Researcher: The target is a STAS domain-containing protein from Gallaecimonas: MERISLPQRLTVAQTPELWGSWKGFQKQELVVDVKDVHQVDVAGLQLLLKLKLANQLTWEAHSDALYQAASLAGVEAMLALPGQQEGQS

The starting antibody Fv is: VH: QVQLVESGPALVKPTQTLTLTCSFSGFSFNTDDMAISWIRQPPGKALEWLALIWADDSKVYSSSLKTRLTISKDTSKSQVVLTMTNMDPVDTATYYCARAGRPDGNSVYGLDLWGRGTLVTVSS VL: QPVLTQPPSASGTPGQRVTISCSGSSSNIGYRYISWYQQVPGTAPKLLIYGNNKRPSGVPDRFSGSKSATSASLAISGLQSEDEADYYCAARIGSGVPQYVFGGGTKLTVL

Where do they meet?

Modeller: The heavy chain (H:) covers the target's helix around Gly20 to Gly24 and the following loop. The light chain (L:) runs along Met1 to Ser5 and also reaches the helix. Numbering is sequential along each chain, and unprefixed residues are the target's. All structures and binding effects are a prediction model's presumably reasonable guesses, not measurements.

Researcher: L:Tyr31 lies against Arg3, L:Tyr33 against Met1, Glu2 and Gln28, and L:Gly96 pairs backbones with Ser5. What does L:Y31R+L:Y33W+L:G96P do to the complex?

Modeller: It is predicted to weaken it. L:Arg31 and L:Trp33 only graze the target. L:Pro96 meets Pro7 and Leu18 but, lacking an amide hydrogen, loses the Ser5 pairing. Lost backbone bonds probably outweigh the new contacts. The parent sequence stays until a mutant beats it.

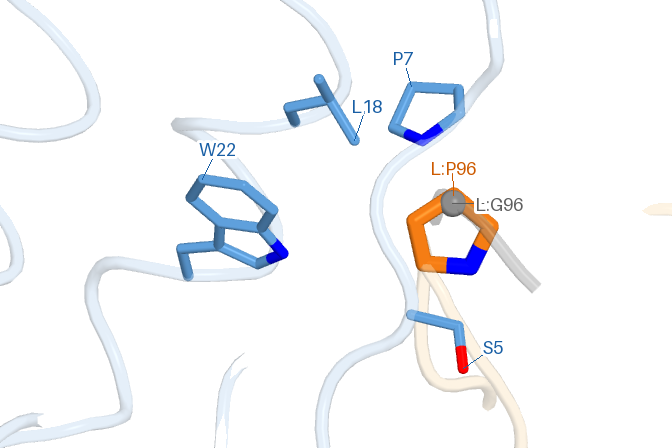
L:G96P near Ser5, Pro7, Leu18 and Trp22, with old side chains gray, new ones orange and target residues blue. Throughout, dashed lines are the polar contacts of just the one model drawn; a bond that most other predictions lack is treated as absent in the text.

Researcher: H:Ser107 hydrogen-bonds to Lys27 and Gln28, H:Tyr109 covers Gly24, and L:Tyr31 pairs with Arg3. What's the likely effect of H:S107D+H:Y109D+L:Y31P?

Modeller: Likely a loss in binding. No reliable pose emerges, though proline could plausibly disrupt the Arg3 pairing.

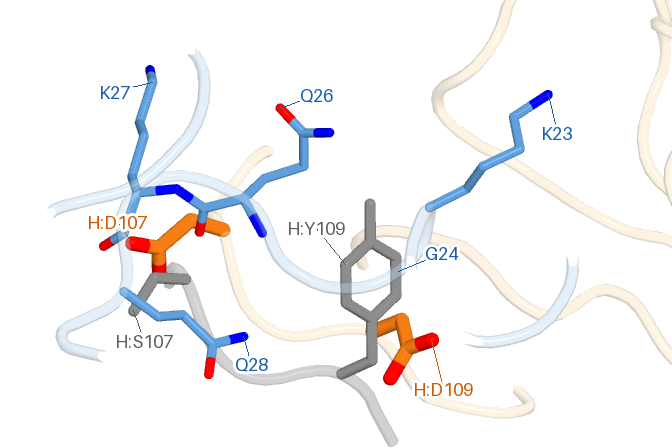
H:S107D+H:Y109D near Gly24, Lys27 and Gln28.

Researcher: H:Asp56 salt-bridges Lys23, H:Ser58 skims Trp19, Gly20 and Lys23, and H:Ser107 contacts Lys27. Would H:D56Y+H:S58R+H:S107K outcompete the parent sequence?

Modeller: No, it would plausibly lose badly, and its placement is uncertain. Removing an acid and adding positive charges probably suits these lysines poorly.

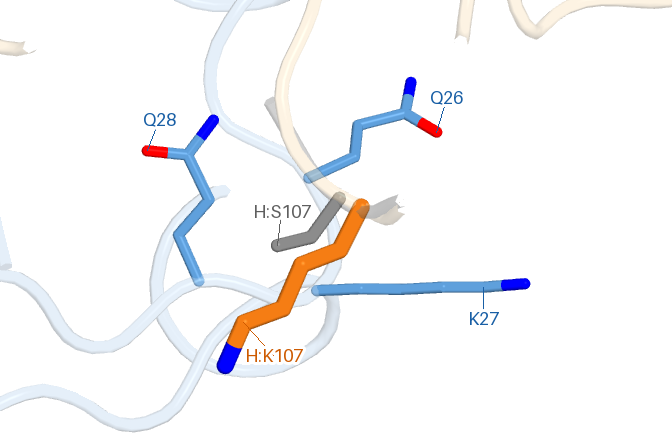
H:S107K overlaid on the parent pose near Gln26, Lys27 and Gln28.

Researcher: H:Tyr109 covers Gly24, while L:Arg32 and L:Tyr33 bond to the backbones of Arg3 and Met1. True or false: H:Y109Q+L:R32T+L:Y33T boosts affinity.

Modeller: False; predicted affinity stays level. H:Gln109 just brushes Gln28, while both threonines hydrogen-bond to Glu2, perhaps offsetting the lost contacts.

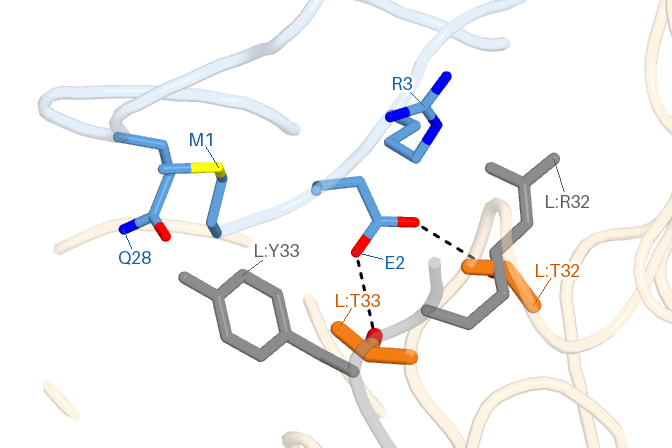
L:R32T+L:Y33T near Met1, Glu2 and Arg3.

Researcher: What does H:D56Y alone, removing that salt bridge to Lys23, do to the complex?

Modeller: It weakens it greatly in the prediction, leaving no dependable pose. Tyrosine cannot balance lysine's charge and may crowd the helix.

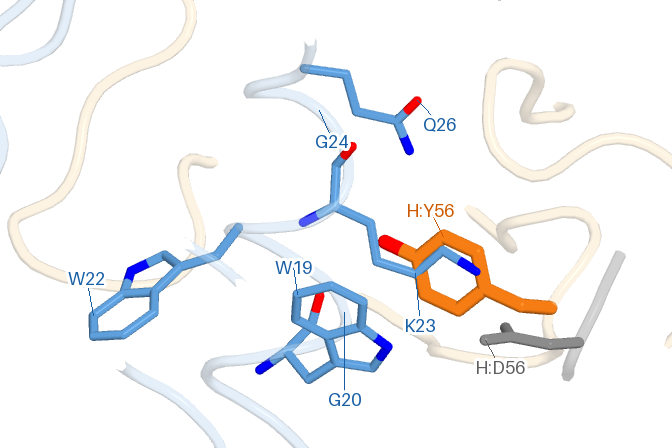
H:D56Y overlaid on the parent pose near Trp19, Gly20 and Lys23.

Researcher: H:Met34 has no steady target contact, and L:Ser95 grazes Ser5. What's the likely effect of H:M34V+L:S95D?

Modeller: Likely a gain, and this becomes the parent sequence. L:Asp95 settles against Ser5 and H:Val60 gains contact with Ser21, while H:Val34 stays off the target. Closer packing may help, but neither edit can be credited alone.

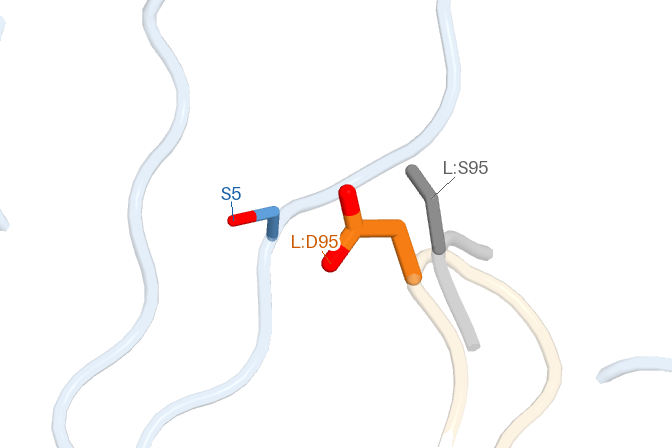
L:S95D beside Ser5.

Researcher: H:Ser58 only skims the helix at Trp19, Gly20 and Lys23. Would H:S58Y outcompete the parent sequence?

Modeller: No, it would plausibly lose heavily, with no trustworthy pose. The space beside the helix probably cannot hold a large side chain.

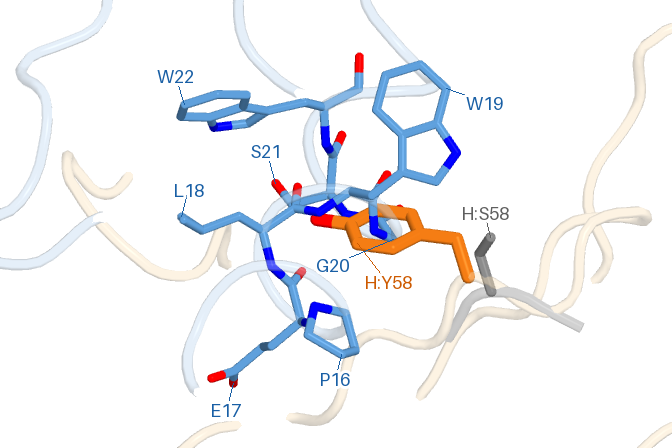
H:S58Y overlaid on the parent pose near Trp19 and Gly20.

Researcher: H:Ala100, in CDR-H3, has no steady target contact. True or false: H:A100L boosts affinity.

Modeller: False; predicted affinity goes down. Leucine makes no contact either, so any explanation is indirect; extra bulk might distort the loop.

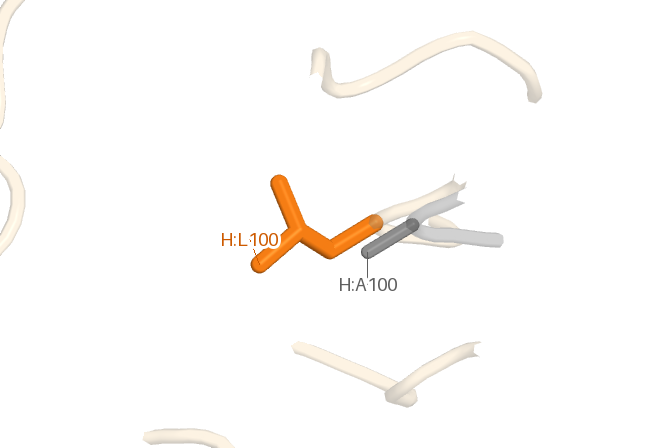
H:A100L, with no target residue close enough to draw.

Researcher: H:Val34, H:Ala35 and L:Asn28 all sit off the target. What does H:V34M+H:A35G+L:N28D do to the complex?

Modeller: It is expected to weaken it. The replacements also sit off the target, but L:Arg92 loses Gly24 and L:Pro98 loses Phe25, while H:Asp56 gains a bond to Trp19. The loops may shift.

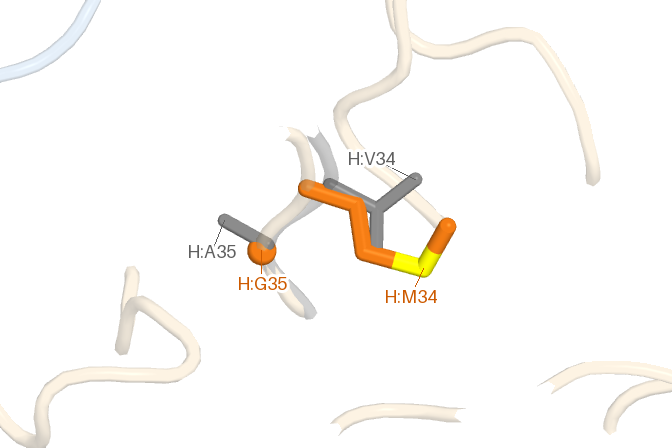
H:V34M+H:A35G, with no target residue close enough to draw.

Researcher: H:Asn106 rests on Lys27; L:Gly30 and L:Lys54 have no steady contacts. What's the likely effect of H:N106S+L:G30E+L:K54N?

Modeller: Likely a gain in binding, so all three carry forward. None of the new residues holds the target, and H:Trp54 loses its packing on Gly20, so the contacts don't explain it.

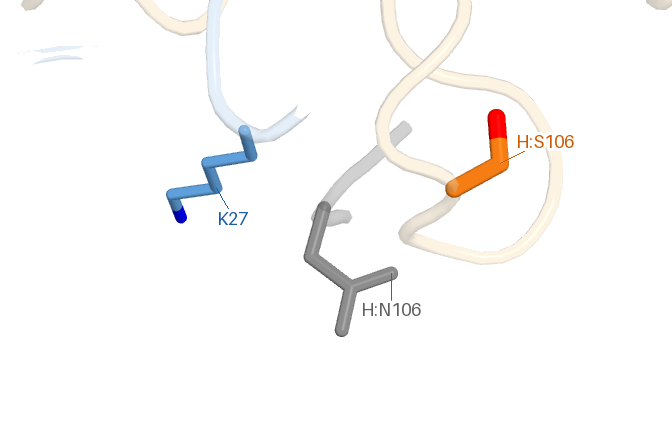
H:N106S near Lys27.

Researcher: H:Tyr109 covers Gly24, and L:Arg32 bonds to Arg3's backbone. Would H:Y109F+L:R32E outcompete the parent sequence?

Modeller: No, plausibly it would lose. H:Phe109 still covers Gly24, but L:Glu32 only grazes Met1, and L:Tyr33 loses its backbone bond to Glu2. An acid near Glu2 may be repelled, though that edit isn't isolated.

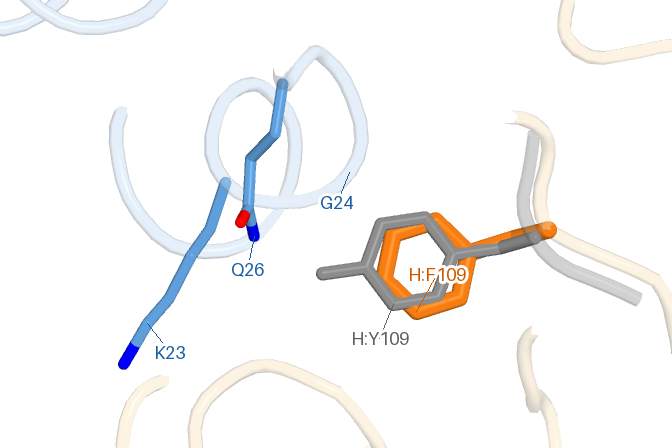
H:Y109F near Lys23, Gly24 and Gln26.

Researcher: L:Pro98 touches Phe25 and bonds to Ser21 through its backbone. True or false: L:P98V boosts affinity.

Modeller: True, predicted affinity goes up, making this the parent sequence. Valine keeps both contacts and adds packing against Ser21, while L:Val97 gains contact with Leu18 and L:Arg32 with Ile4. A branched hydrophobic side chain seems to fit this patch more snugly.

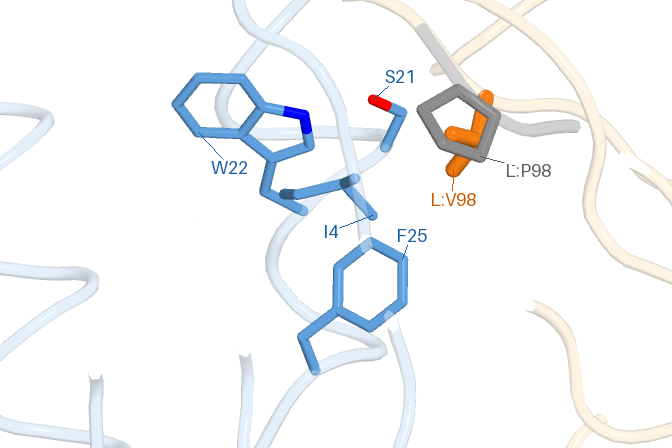
L:P98V among Ile4, Ser21, Trp22 and Phe25.

Researcher: H:Asp32 salt-bridges Lys23, and its backbone bonds to Gln26. What does H:D32E do to the complex?

Modeller: Nothing notable is predicted. Glutamate holds neither contact, suggesting that this bridge matters less than the one from H:Asp56.

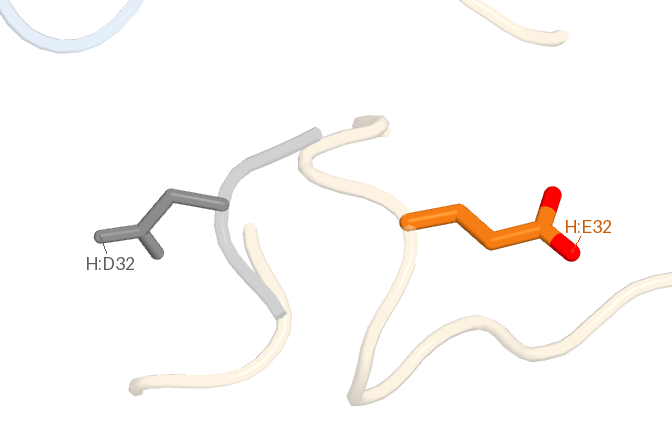
H:D32E, with the old binder overlaid on the new pose and no target residue close enough to draw.

Researcher: H:Tyr109 still covers Gly24. What's the likely effect of H:Y109Q alone?

Modeller: Likely no real change. Glutamine leaves the target, H:Ser107 loses its packing on Lys27 and L:Arg92 its packing on Gly24. The ring appears dispensable.

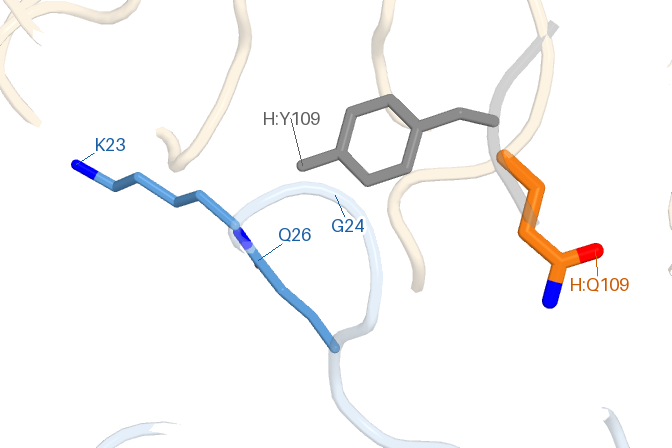
H:Y109Q near Lys23, Gly24 and Gln26.

Researcher: H:Asp32 and H:Asp56 both hold Lys23, while L:Arg92 salt-bridges Glu2 and contacts Gly24 and Phe25. Would H:D32Y+H:D56E+L:R92S outcompete the parent sequence?

Modeller: No, it would plausibly lose by far, and its pose is unresolved. Disturbing three salt bridges together may be responsible; whether glutamate alone could replace H:Asp56 remains open.

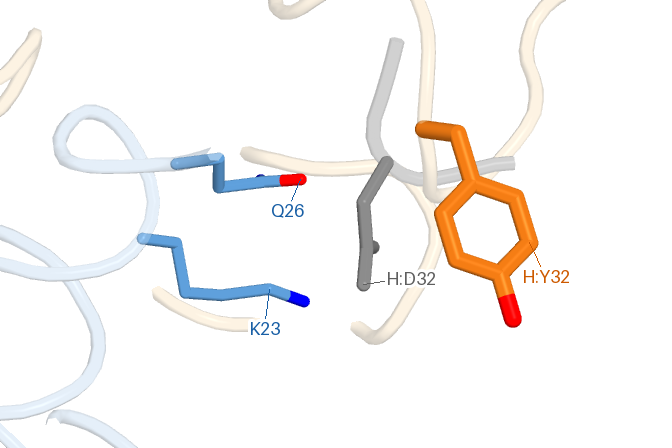
H:D32Y overlaid on the parent pose near Lys23 and Gln26.

Researcher: H:Asp56 still pairs with Lys23. True or false: H:D56Y boosts affinity in this parent sequence.

Modeller: False; predicted affinity falls sharply, again without a reliable pose. The gains elsewhere apparently cannot compensate for replacing this small acid with a ring.

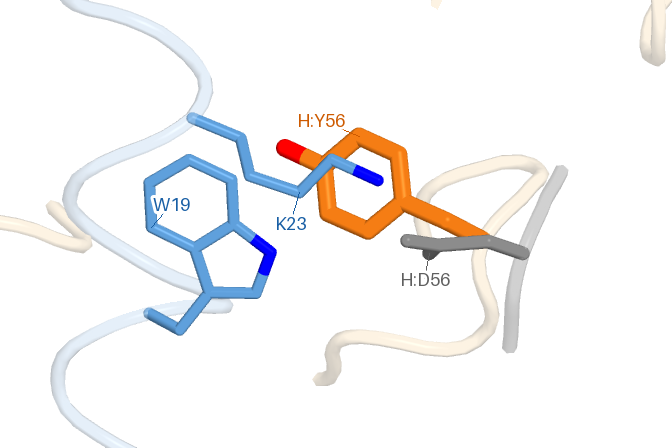
H:D56Y overlaid on the parent pose near Trp19 and Lys23.

Researcher: H:Gly101 sits off the target, H:Arg102 bonds to Gln26, and L:Arg32 contacts Arg3 and Ile4. What does H:G101R+H:R102L+L:R32E do to the complex?

Modeller: It is predicted to weaken it. H:Arg101 and L:Glu32 make no steady contact, H:Leu102 merely brushes Gly24 and Gln26, and L:Tyr33 again loses its backbone bond to Glu2. Lost hydrogen bonds probably outweigh the new contacts H:Ser107 makes.

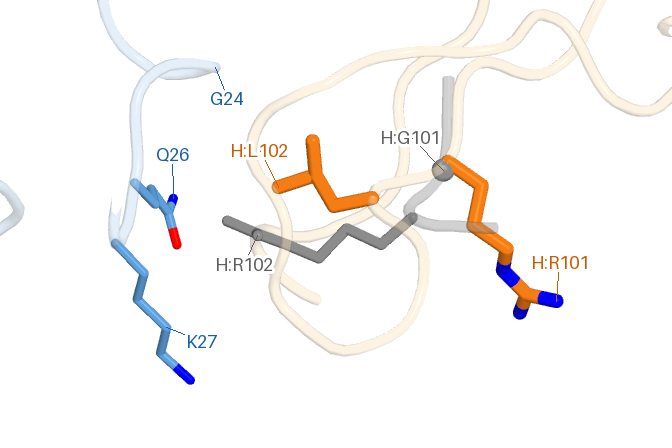
H:G101R+H:R102L near Gly24, Gln26 and Lys27.

Researcher: Which design is best overall?

Modeller: The one carrying H:M34V+H:N106S+L:G30E+L:K54N+L:S95D+L:P98V, predicted to bind far better than the start, with a confidently modelled interface: VH: QVQLVESGPALVKPTQTLTLTCSFSGFSFNTDDVAISWIRQPPGKALEWLALIWADDSKVYSSSLKTRLTISKDTSKSQVVLTMTNMDPVDTATYYCARAGRPDGSSVYGLDLWGRGTLVTVSS VL: QPVLTQPPSASGTPGQRVTISCSGSSSNIEYRYISWYQQVPGTAPKLLIYGNNNRPSGVPDRFSGSKSATSASLAISGLQSEDEADYYCAARIGDGVVQYVFGGGTKLTVL

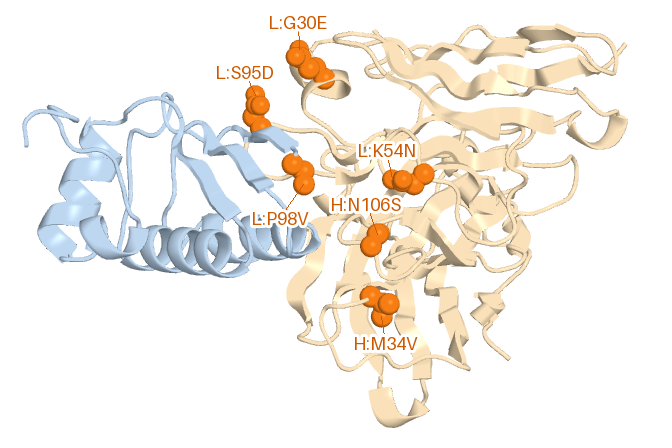
The final complex, with the target pale blue, the binder pale orange and changed side chains as orange spheres.

Researcher: What does this target want from a binder?

Modeller: The predictions favor a small acid at H:56 facing Lys23, a small residue at H:58, and valine at L:98 against Ser21 and Phe25. The best design also retains H:Trp54 on the helix, H:Lys66 paired with Glu17, L:Arg92 paired with Glu2, and backbone bonds from L:Tyr31, L:Tyr33 and L:Gly96 to the target's first strand, though none is tested singly. H:32 tolerates glutamate, and H:109 glutamine.

The predictions argue against tyrosine at H:56 or H:58 and leucine at H:100. Less certainly, since these edits only appear in combinations, they disfavor proline at L:31 or L:96 and glutamate at L:32.